The target is the ubiquinol-cytochrome c reductase iron-sulfur subunit from Streptomycetaceae, or possibly one domain of it.

Target sequence: MAAPGSGDPVYLQQPEEGRYTALSGVCTHSGCTVNPPEDGRFVCPCHNSCFDAATGAVLQGPATKALARFGITRTGDQLHLGTETA

Starting minibinder: SAAGSAKLKLAKNEKEYLEEYAAFLREQIRIHRRELRRASRRQRRNLRKSIAALEAAEKEAEKLLKRPKKKPSPASKKFLKKIRNIIIILNPPQ

A model of the two together, with the target as the first chain:
Amino acid sequence: MAAPGSGDPVYLQQPEEGRYTALSGVCTHSGCTVNPPEDGRFVCPCHNSCFDAATGAVLQGPATKALARFGITRTGDQLHLGTETA
Amino acid sequence: SAAGSAKLKLAKNEKEYLEEYAAFLREQIRIHRRELRRASRRQRRNLRKSIAALEAAEKEAEKLLKRPKKKPSPASKKFLKKIRNIIIILNPPQ
Repeated sequence: MAAPGSGDPVYLQQPEEGRYTALSGVCTHSGCTVNPPEDGRFVCPCHNSCFDAATGAVLQGPATKALARFGITRTGDQLHLGTETA
Repeated sequence: SAAGSAKLKLAKNEKEYLEEYAAFLREQIRIHRRELRRASRRQRRNLRKSIAALEAAEKEAEKLLKRPKKKPSPASKKFLKKIRNIIIILNPPQ
């Protein structure tokens, strides 16, 4: 999997004030970019794999692996995207 | 690369955020159109639907950037509420 800053999208979300999550936008089935989340789900347009927007867990195949998750911390007006945690 | 160590500056205001989000959507549309050229018949249908949805979202973001914001439409309100909790990293140069 390509690291952040290599051209692959990472979806950063703030589900609550001051709490951030970072999930890869790279579909684990074929490498297509998943669409922005709607109704709590990411949907890959290539084969309609679906992933939970909060956890990255697979909700619908053909993908079998969850979206990569990254650590995220905030310092002032900057977010620091860490290494893959899951 | 310097994997897992990226610094991202938070958008300072709604305008800057909408510009970044629209740029992200345009890039995803470009990527999906490239995938469409080599997609199977079934994949093509799914990709066209997703491209259409992304284009609608990009158009909505552009409308919000260009008009007075005193009374957004119901669709614009829903769009703004949806993206309020999303911070999108623009793809770095490839």

Every structure here is a prediction, and every effect on binding is computed from those structures rather than measured.

We begin with Leu10His+Ile87Tyr in the binder. Leu10, in a loop, rests against the target's Arg74, Asp77 and Leu79, while Ile87, in the second strand, touches its Leu12, Tyr20 and Leu79. Computed binding holds steady, so the starting design remains the incumbent, our best so far. His10 keeps only a hydrogen bond to the target's Asp77 backbone, and Tyr87 keeps its packing and backbone bond with Leu12. The lost side-chain contacts seem to cost little here.

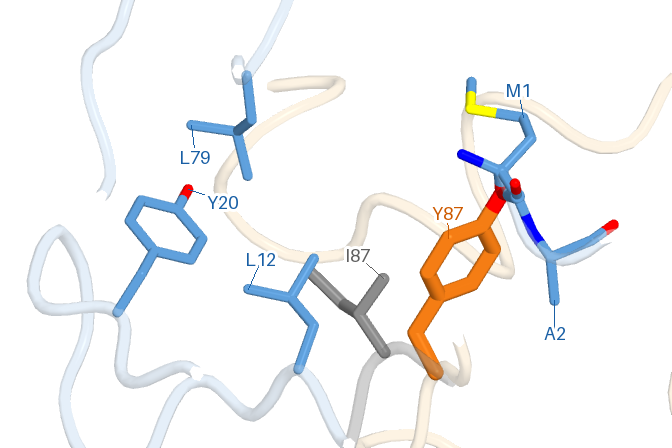
Ile87Tyr near the target's Leu12, Tyr20 and Leu79, with the old side chain in gray, the new one in orange and target residues in blue. These views use one predicted model apiece and draw its polar contacts as dashes; only those that persist from model to model count as bonds in the text.

Next comes Leu47Phe, in the binder's second helix, where the leucine leans on the target's Pro45. The predicted effect is neutral, and we keep the leucine. The ring reaches the target's Cys46 as well, but the wider contact brings no evident benefit.

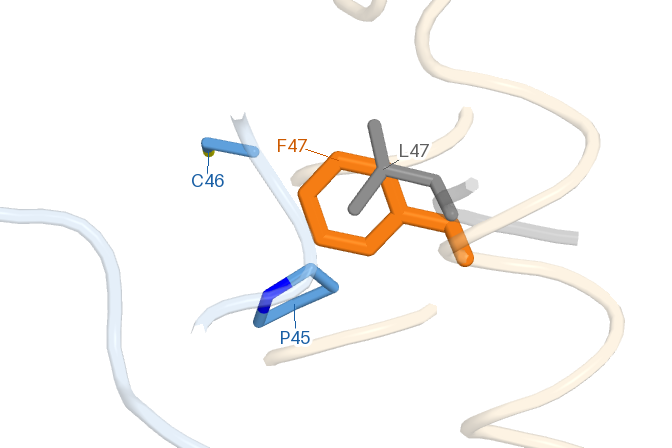
Leu47Phe beside the target's Pro45 and Cys46.

Ala6Val+Ile86Phe alters both binder strands. Ala6 touches the target's Leu81 and bonds to its backbone, and Ile86 sits against its Pro37. Affinity is expected to stay about level, and neither substitution is kept. Val6 does what alanine did. Phe86 adds the target's Gln13, but the binder's Ile87 loses the target's Tyr20, so gain and loss may cancel.

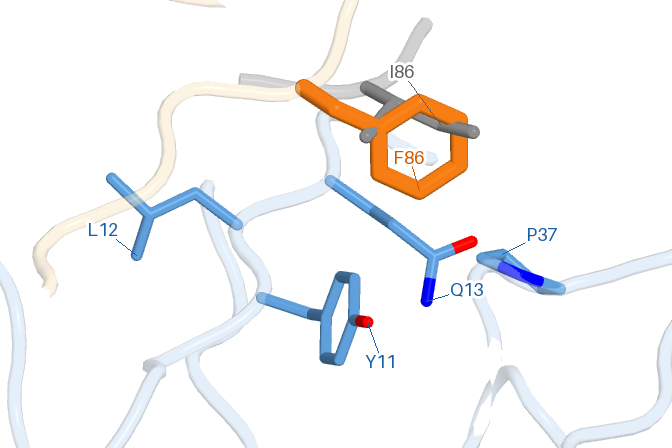
Ile86Phe with the target's Tyr11, Leu12, Gln13 and Pro37.

Now take Ile87Tyr+Leu90Tyr, both in the binder's second strand. Ile87 meets the target's Leu12, Tyr20 and Leu79, while Leu90 has no stable partner. Computed binding goes up, and this becomes the incumbent.

Tyr87 retains just the backbone bond to the target's Leu12, but Tyr90 lies against its Pro4, Gly7 and Pro9. Proline rings and exposed glycine backbone make a good surface for a flat aromatic side chain. Nearby, the binder's Ile88 gains the target's Pro9, and its Asn91 forms a backbone bond with the target's Asp8. Tyr90 is the likelier contributor, though it is never tested alone.

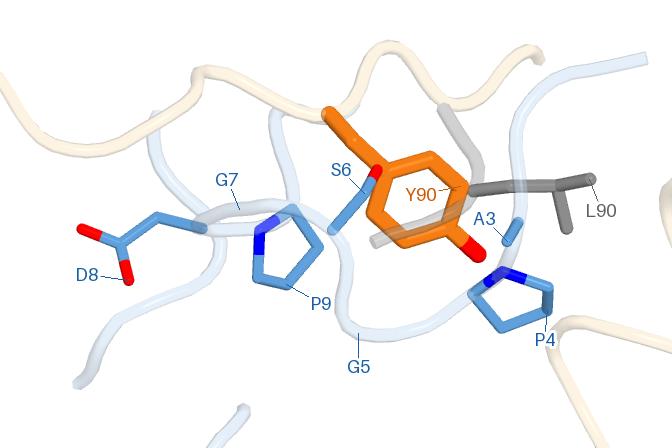
Leu90Tyr along the target's Pro4, Gly7 and Pro9, with the old binder laid onto the new pose.

The following step is Glu27Arg+Asn91Leu. Glu27, in the binder's first helix, touches the target's Pro4 and bonds to its Gly5 backbone. Asn91 has that bond to Asp8 and brushes the target's Leu81. The pair is predicted to boost binding, and we carry both forward.

Arg27 now hydrogen-bonds to the target's Gly7 backbone, a natural job for a long side chain rich in donors. Leu91 preserves the Asp8 bond and settles against the target's Val10 and Phe70, nonpolar neighbors that should suit leucine better than asparagine. Either substitution, or both, could be responsible.

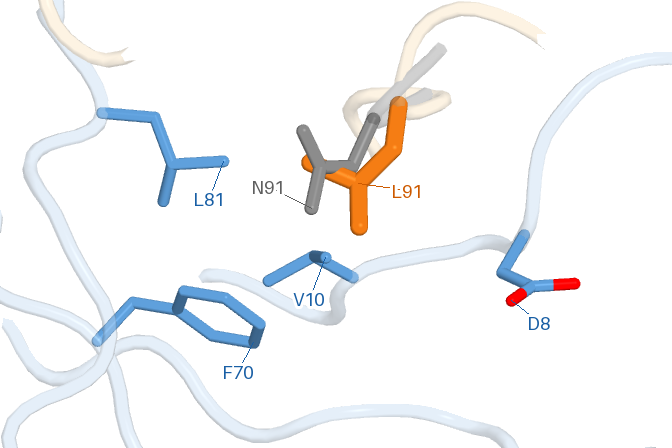
Asn91Leu among the target's Asp8, Val10, Phe70 and Leu81.

With Ile86Leu+Leu91Gly, we change the binder's contact with the target's Pro37 and its contact with Val10 and Phe70. The predicted effect is negative, so the incumbent stands. Leu86 holds the target's Pro37 and adds Tyr11. Gly91 still bonds to the target's Asp8 backbone but has no side chain to cover the nonpolar patch. That loss, along with glycine's flexibility in a strand, is a plausible cause.

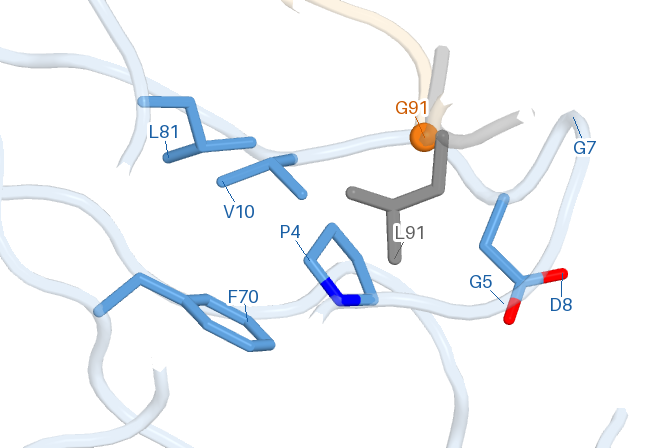
Leu91Gly near the target's Asp8, Val10 and Phe70.

Consider Tyr21Ala+Tyr87Phe. Tyr21, in the binder's first helix, only grazes the target's Pro36, and Tyr87 lies along its Leu12. Computed binding goes down sharply, and the pair is dropped. Phe87 makes the same contacts as tyrosine, Ala21 makes no lasting ones, and the binder's Arg27 loses its bond to the target's Gly7. This hardly explains so large a fall. Perhaps Tyr21 supports the binder's own fold.

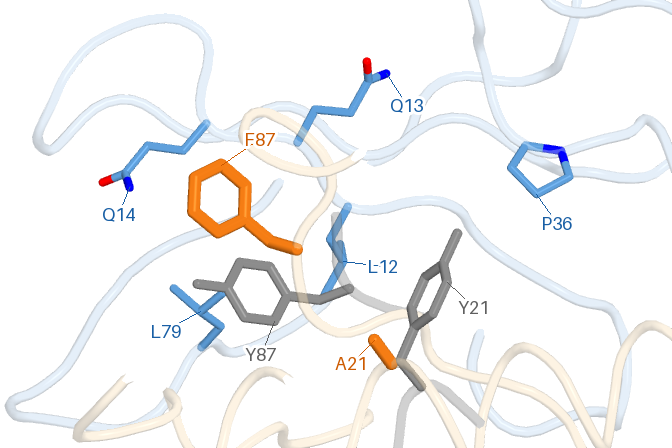
Tyr87Phe and Tyr21Ala, with the target's Leu12, Gln13, Gln14, Pro36 and Leu79.

Gln28Leu is a single substitution in the binder's first helix, where the glutamine hydrogen-bonds to the target's Val34 backbone. It is expected to enhance affinity, and it joins the incumbent.

Leu28 gives up the bond and nestles against the target's Thr33 and Pro36. The binder's Phe24 and Leu54 both leave that proline, while its Glu35 gains the target's Cys46. Since only one residue changes, the credit is clear. Covering a threonine and a proline with a nonpolar side chain is probably worth more than a hydrogen bond that water can also supply.

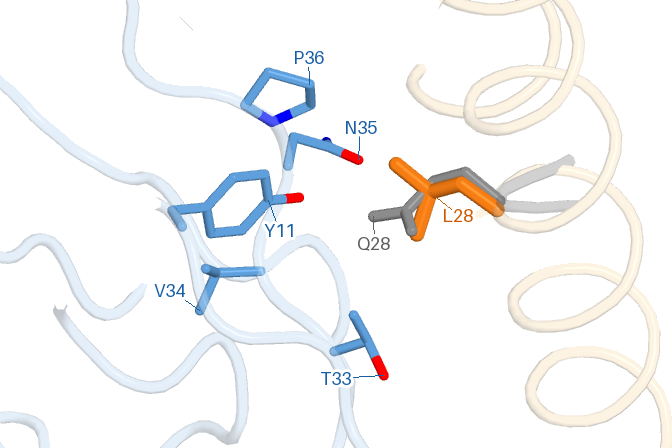
Gln28Leu facing the target's Thr33, Val34, Asn35 and Pro36.

We return to the binder's first strand and its adjoining loop with Leu8Ile+Leu10Trp. Leu8 pairs with the backbone of the target's Leu79, and Leu10 touches its Arg74, Asp77 and Leu79. Together they are predicted to diminish binding, and both leucines stay.

Ile8 adds packing with the target's Leu12, Leu79 and His80, and Trp10 lies against its Leu12, Tyr20 and Leu79. However, the contacts with Arg74 and Asp77 disappear, including the backbone bond to Asp77. The added bulk may pull the binder's loop out of place.

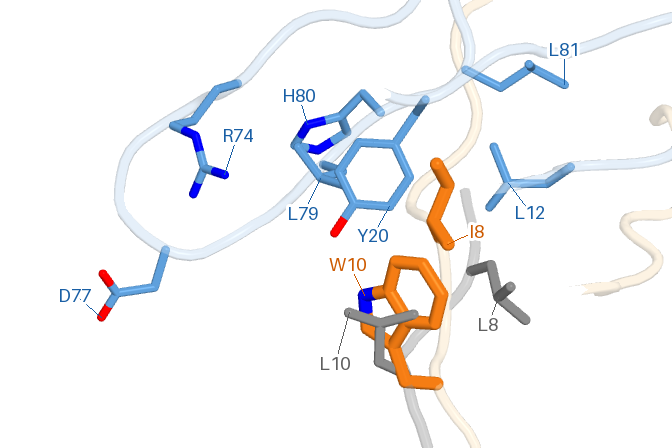
Leu10Trp and Leu8Ile near the target's Leu12, Tyr20, Arg74, Asp77 and Leu79.

In Ala2His+Gln43Glu, the binder's Ala2 has no regular partner, and Gln43, in the second helix, touches the target's His47. Computed binding scarcely moves, leaving the incumbent in place. His2 stays free, and Glu43 adds a hydrogen bond to the target's histidine. An exposed bond like this may only just repay the cost of displacing water.

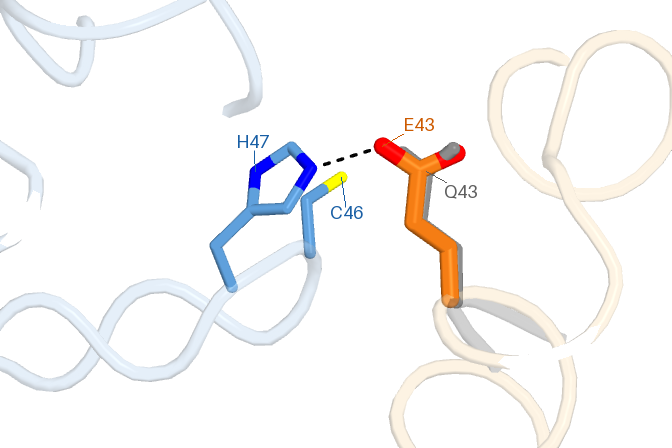
Gln43Glu beside the target's Cys46 and His47.

Then we have Leu36Ala+Ile86Met. Leu36, in the binder's first helix, makes no consistent target contact, while Ile86 rests on the target's Pro37. This step is expected to reduce affinity and is set aside. Met86 spreads over the target's Tyr11, Pro36 and Pro37, and Ala36 stays clear, so the contacts do not explain the decline. The binder may miss the strand-favoring branch of isoleucine, or internal support from Leu36.

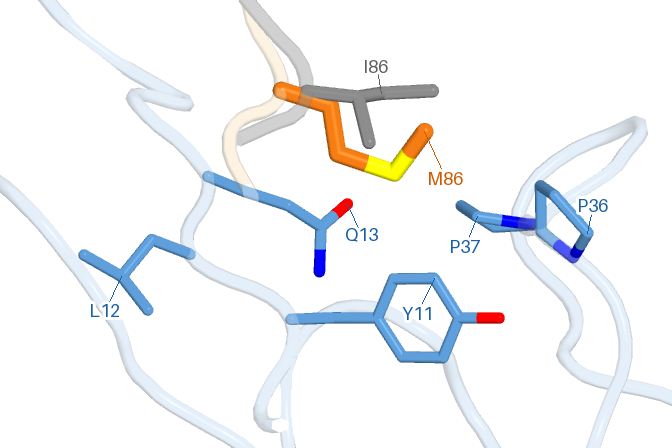
Ile86Met with the target's Tyr11, Pro36 and Pro37.

Ala2His+Arg41Lys changes the binder's opening loop and second helix, at positions with no steady hold on the target. The predicted effect is negligible, and we keep neither. The new side chains find no partners either, which fits the result.

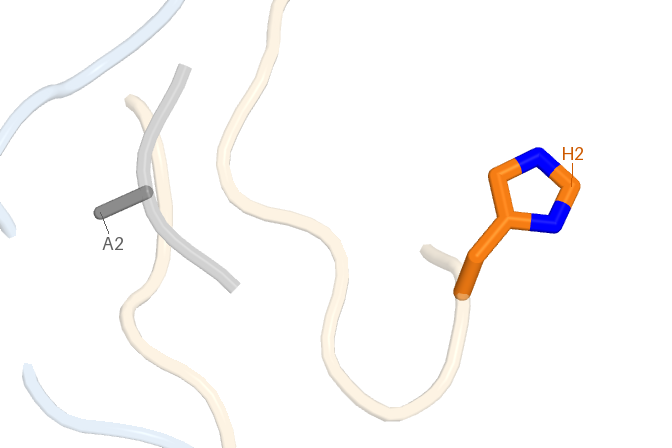
Ala2His, with the old binder laid onto the new pose and no target residue close enough to draw.

Leu47Phe now comes up again, in an incumbent whose Leu47 touches both Pro45 and Cys46 of the target. Computed binding goes down, so leucine stays. Phe47 keeps both partners, but the binder's Glu35 loses the target's Cys32, Thr33 and Cys46, and new contacts elsewhere do not make up for it. The ring probably crowds a site that is now more closely fitted. A substitution that is neutral in one design can carry a cost in another.

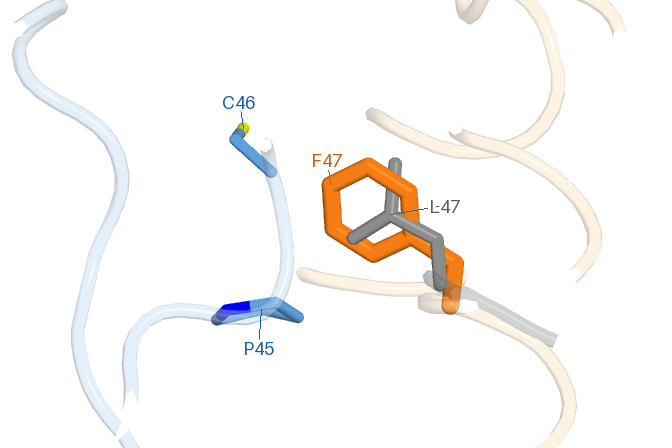
Leu47Phe against the target's Pro45 and Cys46.

Glu35Gln+Gln43Glu moves a charge between the binder's helices. Glu35 touches the target's Cys32 and Cys46 and bonds to its Thr33 backbone, while Gln43 meets its His47. Affinity is expected to be much the same, and the incumbent is retained. Gln35 keeps the cysteines but loses the Thr33 bond, whereas Glu43 bonds to the target's His47 and reaches Cys46. It looks like an even trade.

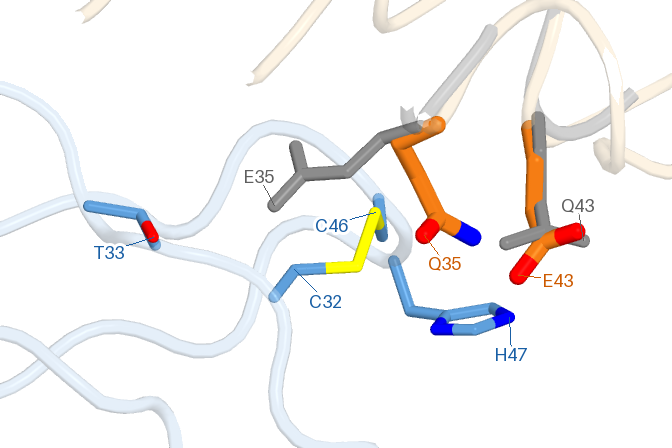
Gln43Glu and Glu35Gln around the target's Cys32, Thr33, Cys46 and His47.

Leu47Asp+Leu54Ala replaces leucines along the binder's second helix, where Leu47 covers the target's Pro45 and Cys46 and Leu54 touches its Asn35. The predicted effect is strongly negative, and both are discarded. Asp47 has only a backbone bond to the target's Pro45, Ala54 hardly reaches its Asn35, and the binder's Gln43 lets go of the target's His47. Stripping away nonpolar packing and putting a charge in its place probably loosens this helix.

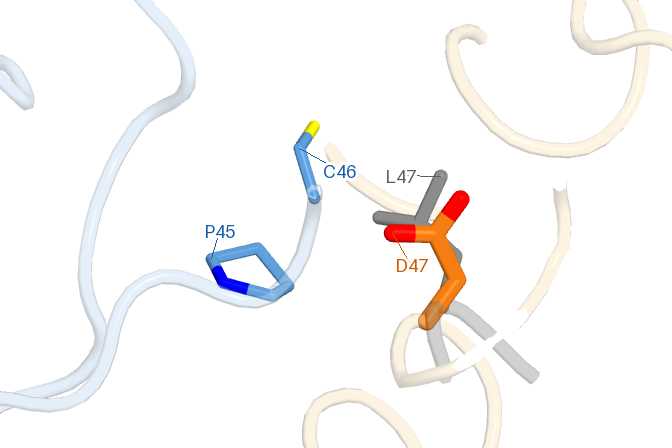
Leu47Asp next to the target's Pro45 and Cys46.

Our next pair is His32Gln+Ile86Met. His32, in the binder's first helix, lies against the target's Thr33 and Pro45 and hydrogen-bonds to its Asn35, while Ile86 touches its Pro37. This is predicted to diminish binding greatly, so we stay with the incumbent.

Gln32 keeps the target's Asn35 and Pro45 but loses Thr33, and the binder's Glu35, Leu47 and Ser50 also shed contacts. The histidine ring may organize this whole cluster. Still, Met86, which adds the target's Tyr11, has already appeared in a step where computed binding fell, so it may share the blame.

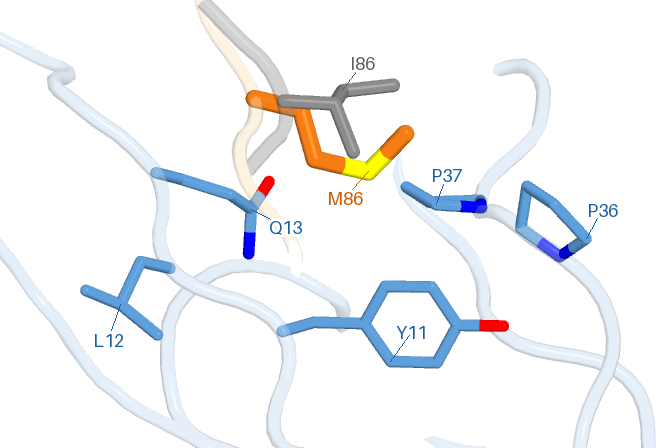
Ile86Met near the target's Tyr11, Pro36 and Pro37.

Gly4Ala adds a methyl group in the binder's opening loop, where the glycine has no settled target contact. Computed binding is essentially unchanged, and glycine stays. Alanine also remains clear of the target, so it presumably has little to offer.

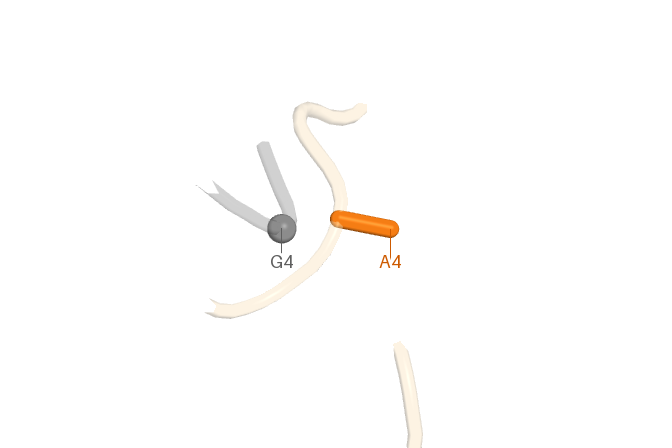
Gly4Ala, with no target residue close enough to draw.

In Lys7His+Leu10His, the binder's Lys7 starts against the target's His80, and Leu10 against its Arg74, Asp77 and Leu79. The pair is expected to reduce affinity and is not adopted. His7 merely skims the target's Gln78, and His10 has no lasting contact. In the opening step His10 still held the target's Asp77 backbone, so losing both that hold and His80 may be what matters here.

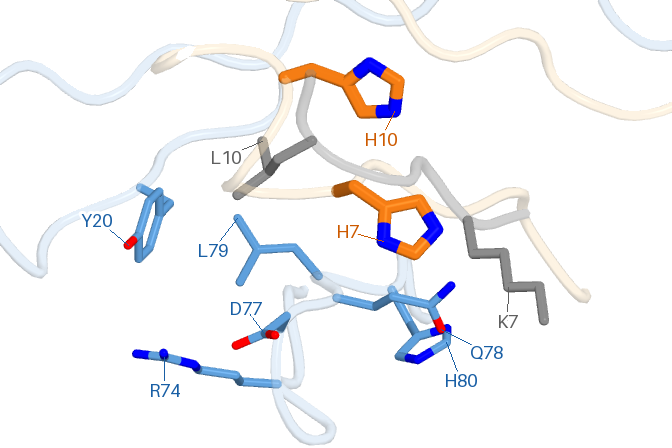
Leu10His and Lys7His near the target's Arg74, Asp77, Gln78, Leu79 and His80.

Arg27Glu+Leu28Arg revisits the binder's first helix. Arg27 bonds to the backbone of the target's Ser6 and Gly7, and Leu28 covers its Thr33 and Pro36. Computed binding goes down a long way, and the incumbent survives. Glu27 just touches the target's Gly5, since a carboxylate cannot donate bonds to backbone carbonyls. Arg28 bonds to the target's Thr33 but leaves Pro36. Both losses probably contribute, and the binder's Leu10 and His32 give up contacts too.

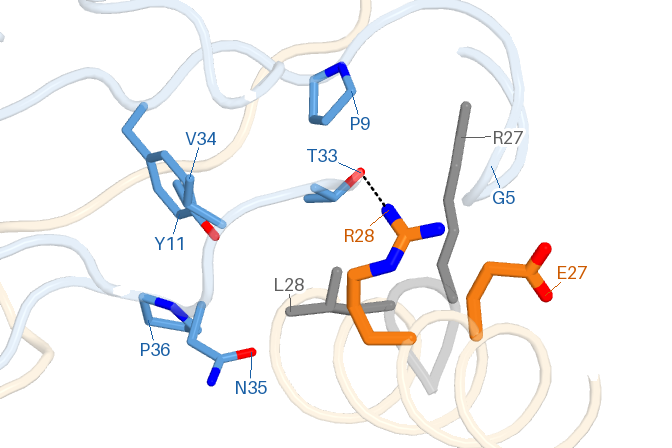
Leu28Arg and Arg27Glu with the target's Gly5, Thr33, Val34, Asn35 and Pro36.

The best design overall is therefore the one carrying Glu27Arg+Gln28Leu+Ile87Tyr+Leu90Tyr+Asn91Leu. Its predicted binding is far stronger than that of the starting design, and its interface is modelled with confidence.

Final sequence: SAAGSAKLKLAKNEKEYLEEYAAFLRRLIRIHRRELRRASRRQRRNLRKSIAALEAAEKEAEKLLKRPKKKPSPASKKFLKKIRNIYIIYLPPQ

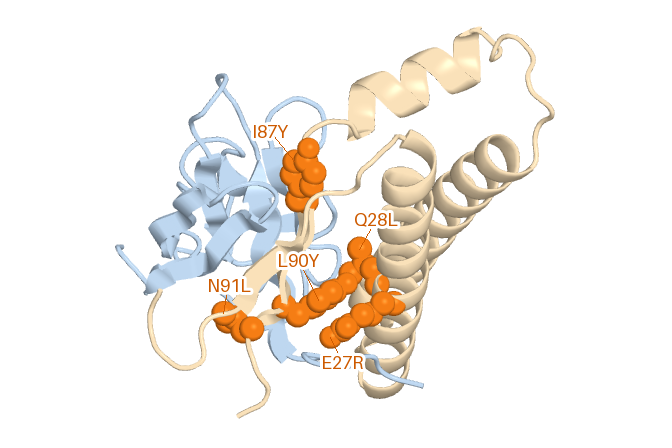
The whole final complex, with the target in pale blue, the binder in pale orange and the side chains that differ from the start as orange spheres.

So what does this target want? The predictions favor backbone pairing along two of its strands. Binder positions 6, 8 and 10 follow the target from Leu81 to Asp77, and positions 87, 89 and 91 follow it from Leu12 to Gly7. On that frame, the favored design places an aromatic ring at 90 over the target's Gly7 and Pro9, and a leucine at 91 against its Val10 and Phe70. It keeps Lys7, Leu10 and the branched Ile86.

In the binder's helices, the clearest preference is a nonpolar side chain at 28 for the target's Thr33 and Pro36. The predictions also favor a long hydrogen-bond donor at 27, histidine at 32, and leucines at 47 and 54, although most of that evidence comes from paired substitutions.

They argue against charges at 28 or 47, a bulky ring at 47 once the site is snug, added bulk at 8 and 10 together, and probably against trimming Tyr21 or Leu91. Changes to the binder's free opening loop, or an extra polar bond at 43, offer little. Computed binding is best where backbone pairing stays intact and well-fitted side chains cover the target's prolines and nonpolar patches.